# Fitting a nanobody to a YCII-related domain

A protein surface that mixes greasy and charged side chains poses a double problem. A binder has to cover the nonpolar atoms closely while leaving the polar ones with partners or access to water. The site considered here, on a YCII-related domain-containing protein from Streptomyces, is such a surface, formed mainly by a helical stretch and a neighboring strand. All structures and binding effects described here are computed predictions, not measurements.

Target sequence: MYLVHLRLLPHPEGEQLPASTAALLTQGRDADADRIEHVSLHADAQPCPVVGVYVQAANLERAEAAAERAWTRAVVAHPPLAQWKLLSAEVPLLRPDLDE

Starting nanobody (VHH): QVQLVESGGGSVQAGGSLRLSCAASGSISSIYAMGWFRQAPGKEREGVAALMTSDGDTYYANSVKGRFTVSLDNAKNTVYLQMNSLKPEDTALYYCAAFERRGRRRGNIDLAIYWGQGTQVTVSA

In silico complex, binder last:
Amino acid sequence: MYLVHLRLLPHPEGEQLPASTAALLTQGRDADADRIEHVSLHADAQPCPVVGVYVQAANLERAEAAAERAWTRAVVAHPPLAQWKLLSAEVPLLRPDLDE
Amino acid sequence: QVQLVESGGGSVQAGGSLRLSCAASGSISSIYAMGWFRQAPGKEREGVAALMTSDGDTYYANSVKGRFTVSLDNAKNTVYLQMNSLKPEDTALYYCAAFERRGRRRGNIDLAIYWGQGTQVTVSA
């Protein structure tokens, strides 16, 4: 299980990330080899909103790719999400003694 | 830039069928999805059906599942919407959309959406 952070630019007009974003990110899992198990929204995170995506995947690279694909599917399902530009889809900074 | 050319709209009686087409041209190598949205008078634009170009994964609104089919002709970069068993509540302006992923790796990714001009679908009782 990997935690991937989607870091977003704030909405240009200051709108808050919709709560429905979590549900949009978990849709379409039936066909996915890498499964999204849980999504946490951190709309008030500083300096930018963060979405935590918990992915069951074979490795870090696959987990990050799956989280990015989930964001791109969410934008297709709800185009207003495109106003939060995606800065990165990365497993957060890890200490050398952490394996996830 | 991406240009979208829509066709296939028109009027039909309830229970009838229409097929919408949308051809994409221009800088299309970074398009990752294409789909259809609609807007009825006095309502917000809503998603109808979409297709991810990389793996063919599809999305359908609950109101159209079983009646509408989205498909892609990769050779023509054309997305289709086959609309069967049409109902008066399907009456709307139908828009083609193309979804572009800018950026080539992790880090700064920009998603852009291109919209067609729309094609009218009118379903009479």

Residues are numbered sequentially along each chain, not by an antibody scheme. In the starting model, the nanobody's CDR3 loop runs along the target strand at L86 and L87 and reaches across the helical residues E68, T72, V75 and P79. CDR1, CDR2 and the framework add further contacts. Each round mutates the parent sequence, meaning the best nanobody so far, and is judged against it.

## Round 1: M52I

M52I is predicted to bind worse. In the parent sequence, this CDR2 methionine lies against target R73, and with isoleucine the complex cannot be modelled reliably. A long, flexible methionine may follow the arginine's hydrocarbon stem more easily than a shorter, branched residue can. M52 stays.

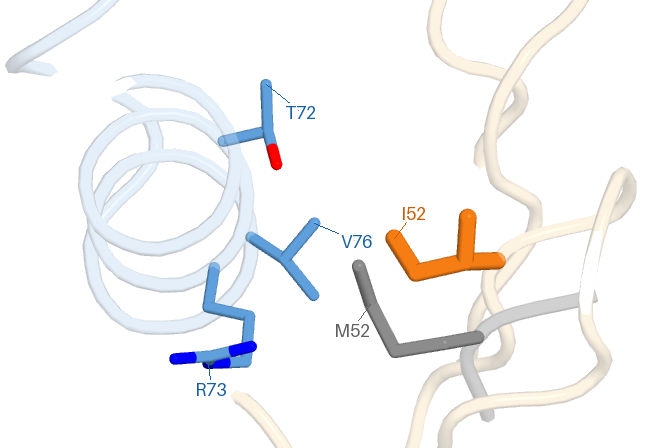
M52I near target T72, R73 and V76, with the old side chain in gray, the new one in orange and target residues in blue. These views use one predicted model apiece and draw its polar contacts as dashes; the text counts only contacts that most of the models share.

## Round 2: A33N

A33N ranks far lower and is discarded. The CDR1 alanine touches target V76, whereas the variant has no dependable binding geometry. Asparagine is larger and polar, and a valine side chain offers no hydrogen bonds to its amide, so both size and chemistry may count against it.

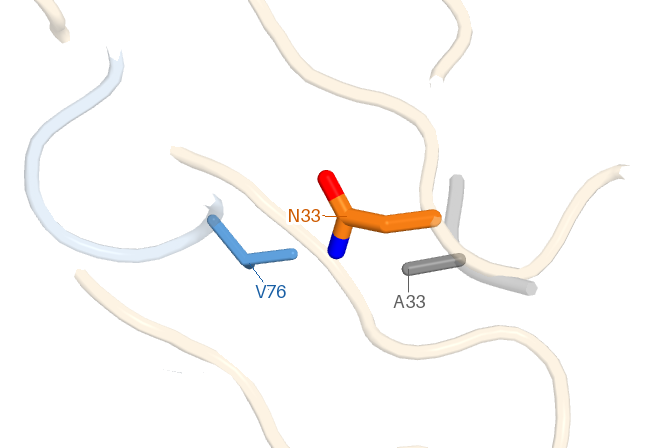
A33N beside target V76.

## Round 3: L111F

L111F is predicted to impair binding severely, so leucine remains. This CDR3 residue rests against T72 and V75 on the target helix. Phenylalanine is also hydrophobic, yet the placement of the nanobody becomes uncertain, which suggests that a broad, rigid ring does not fit the space.

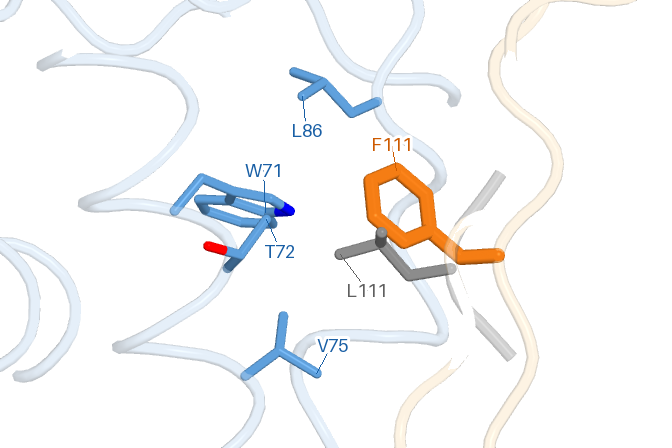
L111F, with the variant laid onto the parent's pose, near target W71, T72, V75 and L86.

## Round 4: I109R

I109R comes out far behind in the prediction. The CDR3 isoleucine contacts target E68 and L86 and forms a backbone hydrogen bond with L86. Arginine could in principle pair with E68, but no trustworthy complex emerges. Nonpolar packing beside the strand probably matters more than a possible salt bridge, and I109 is retained.

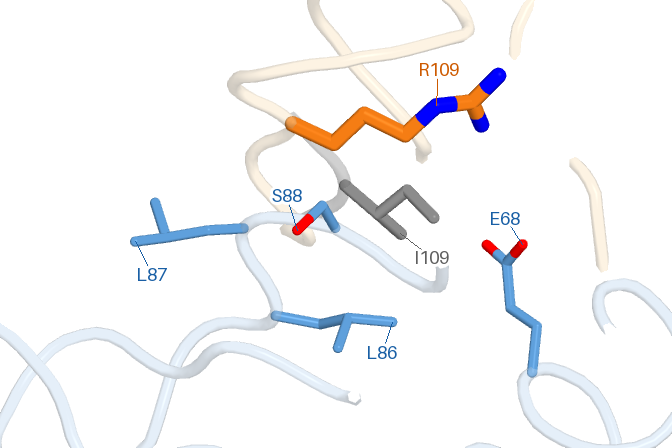
I109R with target E68, L86, L87 and S88.

## Round 5: D110P

D110P is predicted to bind much worse and is dropped. The CDR3 aspartate lies against target K85, an opposite charge, while the proline variant settles into no reliable arrangement. Proline removes the charge and restricts the backbone right beside the hydrogen bond from binder I109 to the strand. Either change could be responsible.

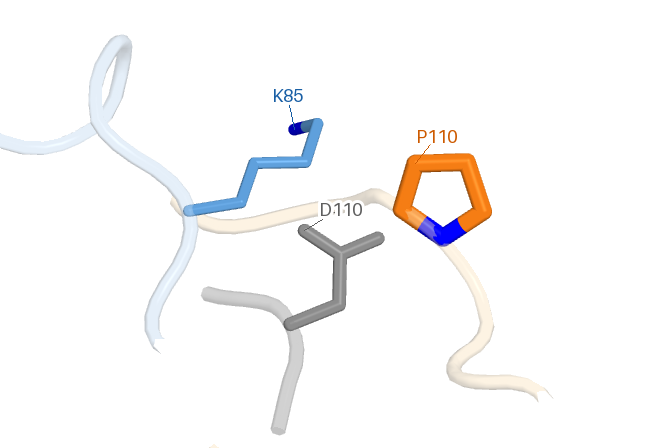
D110P, with the variant laid onto the parent's pose, beside target K85.

## Round 6: N108I

N108I is predicted to improve binding and becomes the parent sequence. With asparagine, this CDR3 position forms a backbone hydrogen bond to target L87. With isoleucine, that bond gives way to packing against L87, and binder R104 gains a salt bridge to target E68. A nonpolar side chain is a natural partner for leucine, and covering it plausibly accounts for the gain, though the salt bridge may contribute.

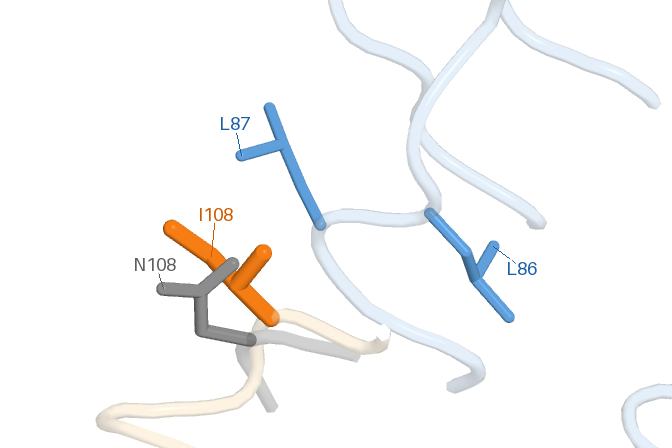
N108I alongside target L86 and L87.

## Round 7: A50V

A50V ranks much lower, leaving the parent sequence unchanged. The CDR2 alanine only grazes target V76, so a larger residue might seem to offer better contact. With valine, however, the model finds no convincing placement. The added methyl groups may crowd either the target or the nanobody's own side chains.

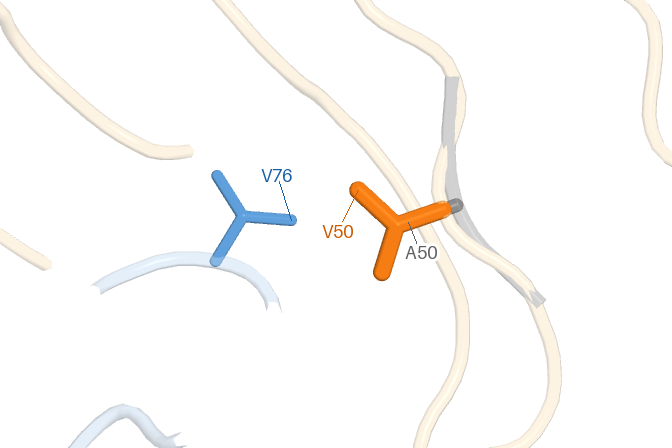
A50V, with the variant laid onto the parent's pose, near target V76.

## Round 8: D55R

D55R ranks about level with the parent sequence and is not adopted. The CDR2 aspartate has no persistent partner on the target. Arginine reaches target D30 to form a salt bridge, but also approaches the positive target R69. Attraction and repulsion may cancel, and an exposed ion pair is often worth little in water.

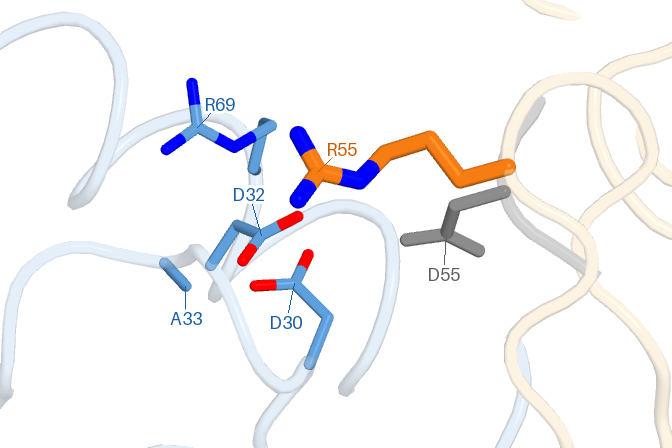
D55R with target D30, D32, A33 and R69.

## Round 9: L111P

L111P is predicted to bind far worse and is set aside. Leucine's contacts with target T72 and V75 give way to an ill-defined complex. Proline has less reach and constrains the CDR3 backbone. Taken with L111F, this suggests that the position is sensitive to shape.

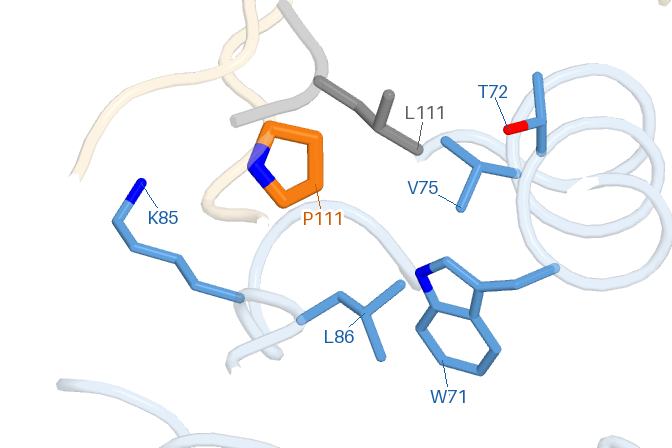
L111P near target W71, T72, V75, K85 and L86.

## Round 10: F99W

F99W falls far behind in the prediction. The CDR3 phenylalanine spans target V75, V76 and P79, whereas tryptophan keeps only V76. Binder Y59 gains contact with target A77, but framework W115 loses target P79 and the R104 salt bridge disappears. The larger ring appears to push the interface out of register, and F99 stays.

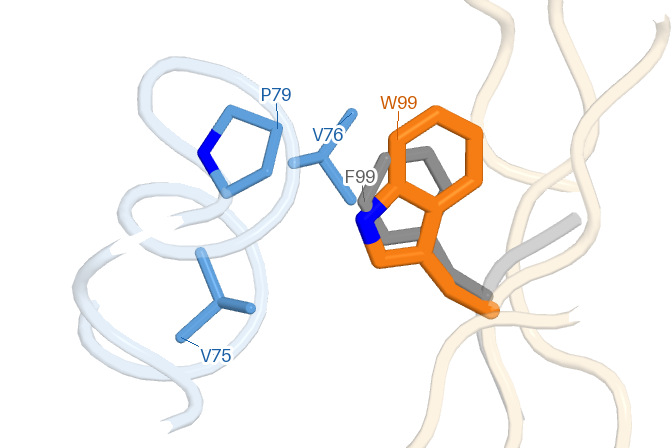
F99W facing target V75, V76 and P79.

## Round 11: F99I

F99I also ranks far lower and is not kept. Where phenylalanine covers target V75, V76 and P79, isoleucine yields no well-defined complex. Nonpolar character alone is evidently insufficient, and the short, branched side chain probably cannot span the patch.

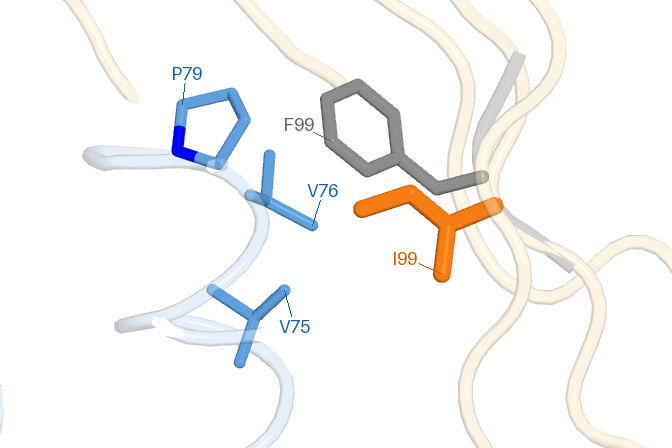
F99I facing target V75, V76 and P79.

## Round 12: L111I

L111I comes out ahead in the prediction and joins N108I in the parent sequence. Isoleucine touches target T72 and V75 just as leucine does, and the bridge from binder R104 to target E68 is lost, so the contacts do not explain the gain. Moving the branch point at constant volume may give a closer fit or favor an extended backbone.

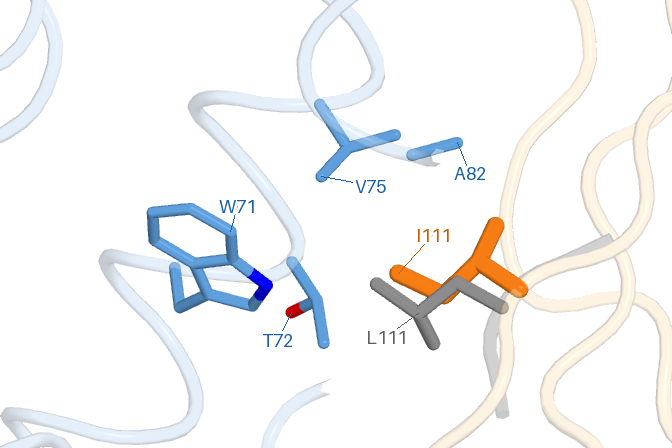
L111I near target W71, T72, V75 and A82.

## Round 13: F99H

F99H is predicted to impair binding greatly, and phenylalanine is retained. Histidine keeps target V76 but loses V75 and P79, while binder I111 shifts from target T72 to A82. A smaller, polar ring is probably a poor cover for a patch of valine and proline.

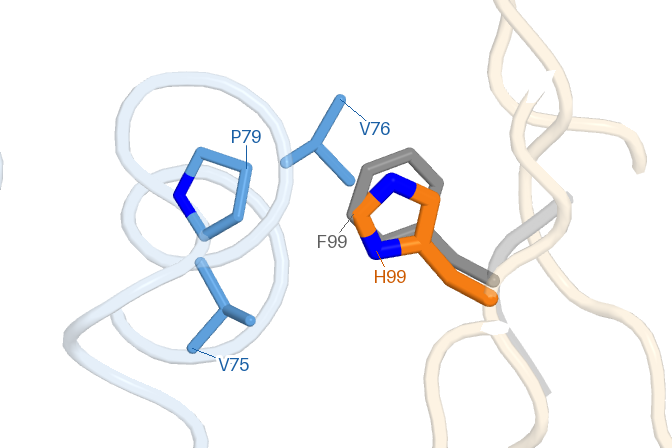
F99H facing target V75, V76 and P79.

## Round 14: G56A

G56A leaves predicted binding essentially unchanged. Neither residue at this CDR2 position makes lasting contact with the target, so the extra methyl group has no evident partner. The parent sequence keeps its glycine.

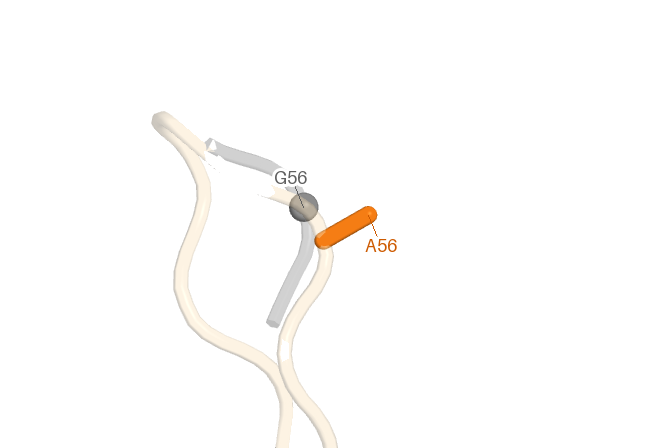
G56A, with no target residue close enough to be drawn.

## Round 15: Y59Q

Y59Q is predicted to bind better and is carried forward with N108I and L111I. The CDR2 tyrosine has no consistent contact with the target, whereas glutamine forms a hydrogen bond to the backbone of target R73. Its flexible, amide-tipped side chain can presumably reach a geometry that the rigid ring cannot.

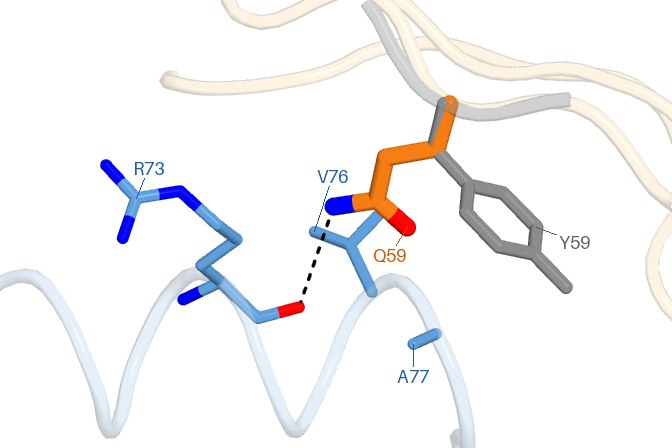
Y59Q near target R73, V76 and A77.

## Round 16: F99M

F99M ranks lower and is not adopted. Methionine preserves the contacts with target V75, V76 and P79. Elsewhere, binder R106 pairs with target E64, I109 reaches target W71 and I111 reaches target A82. These additions do not explain the decline. Methionine may have the reach for this patch while lacking the flat, rigid face of phenylalanine.

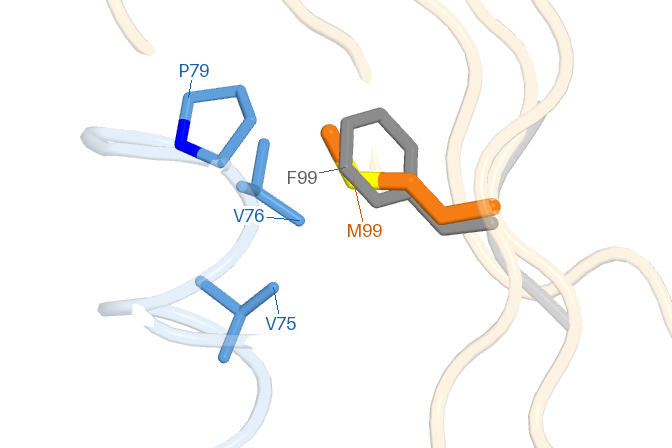
F99M facing target V75, V76 and P79.

## Round 17: I111W

I111W is predicted to bind much worse, so isoleucine stays. Tryptophan keeps target T72, gives up V75, reaches W71, A82 and L86, and forms a hydrogen bond to the backbone of target W84. As with phenylalanine here, the ring is probably too bulky, and its new contacts may come at the cost of the surrounding fit.

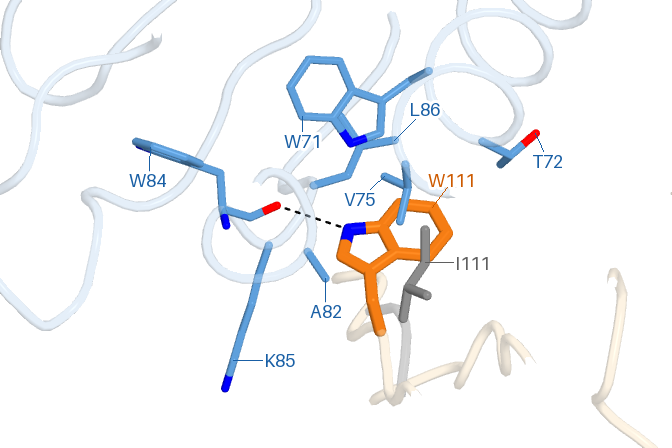
I111W among target W71, T72, V75, A82, W84, K85 and L86.

## The resulting design

The best design is Y59Q/N108I/L111I. It ranks far higher than the starting nanobody, and its interface is modelled with confidence.

Final sequence: QVQLVESGGGSVQAGGSLRLSCAASGSISSIYAMGWFRQAPGKEREGVAALMTSDGDTQYANSVKGRFTVSLDNAKNTVYLQMNSLKPEDTALYYCAAFERRGRRRGIIDIAIYWGQGTQVTVSA

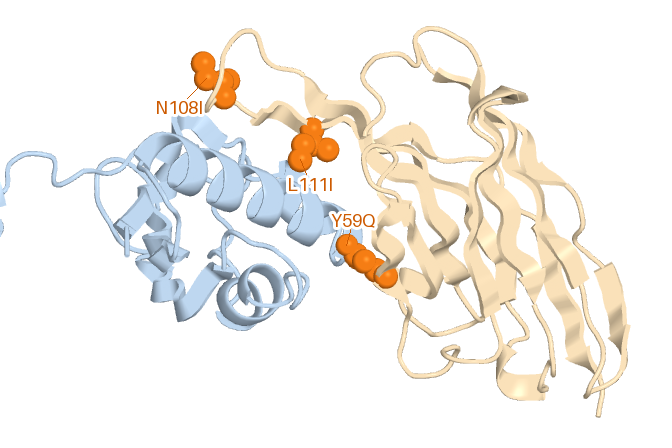
The final complex, with the target in pale blue, the nanobody in pale orange and the side chains that differ from the start as orange spheres.

## What this target wants from a binder

The predictions favor closely fitted nonpolar side chains over the target's helical patch. Binder F99 covers V75, V76 and P79, and is preferred to every replacement tried. Binder I111 suits T72 and V75, where leucine ranks lower and aromatic rings or proline far lower. Near target V76, binder positions 33 and 50 favor small alanines. Binder F37, I113 and W115 also surround target P79, although they are untested.

Along the target strand, the predictions favor isoleucine at binder positions 108 and 109, against L87 and L86, with the backbone hydrogen bond to L86 intact. Binder D110 supplies a complementary charge for target K85. At target R73, they favor binder M52 against the residue and Q59 bonded to its backbone. The final model also pairs binder D57 with target R73 and binder R101 with target E68, though neither pair is tested by mutation.

The changes to avoid, on these predictions, are added bulk in the snug positions, polar or charged groups in place of nonpolar contacts, and proline at binder positions 110 and 111. Extra contacts are no guarantee of a higher rank, and matching the shape of each patch appears to matter more.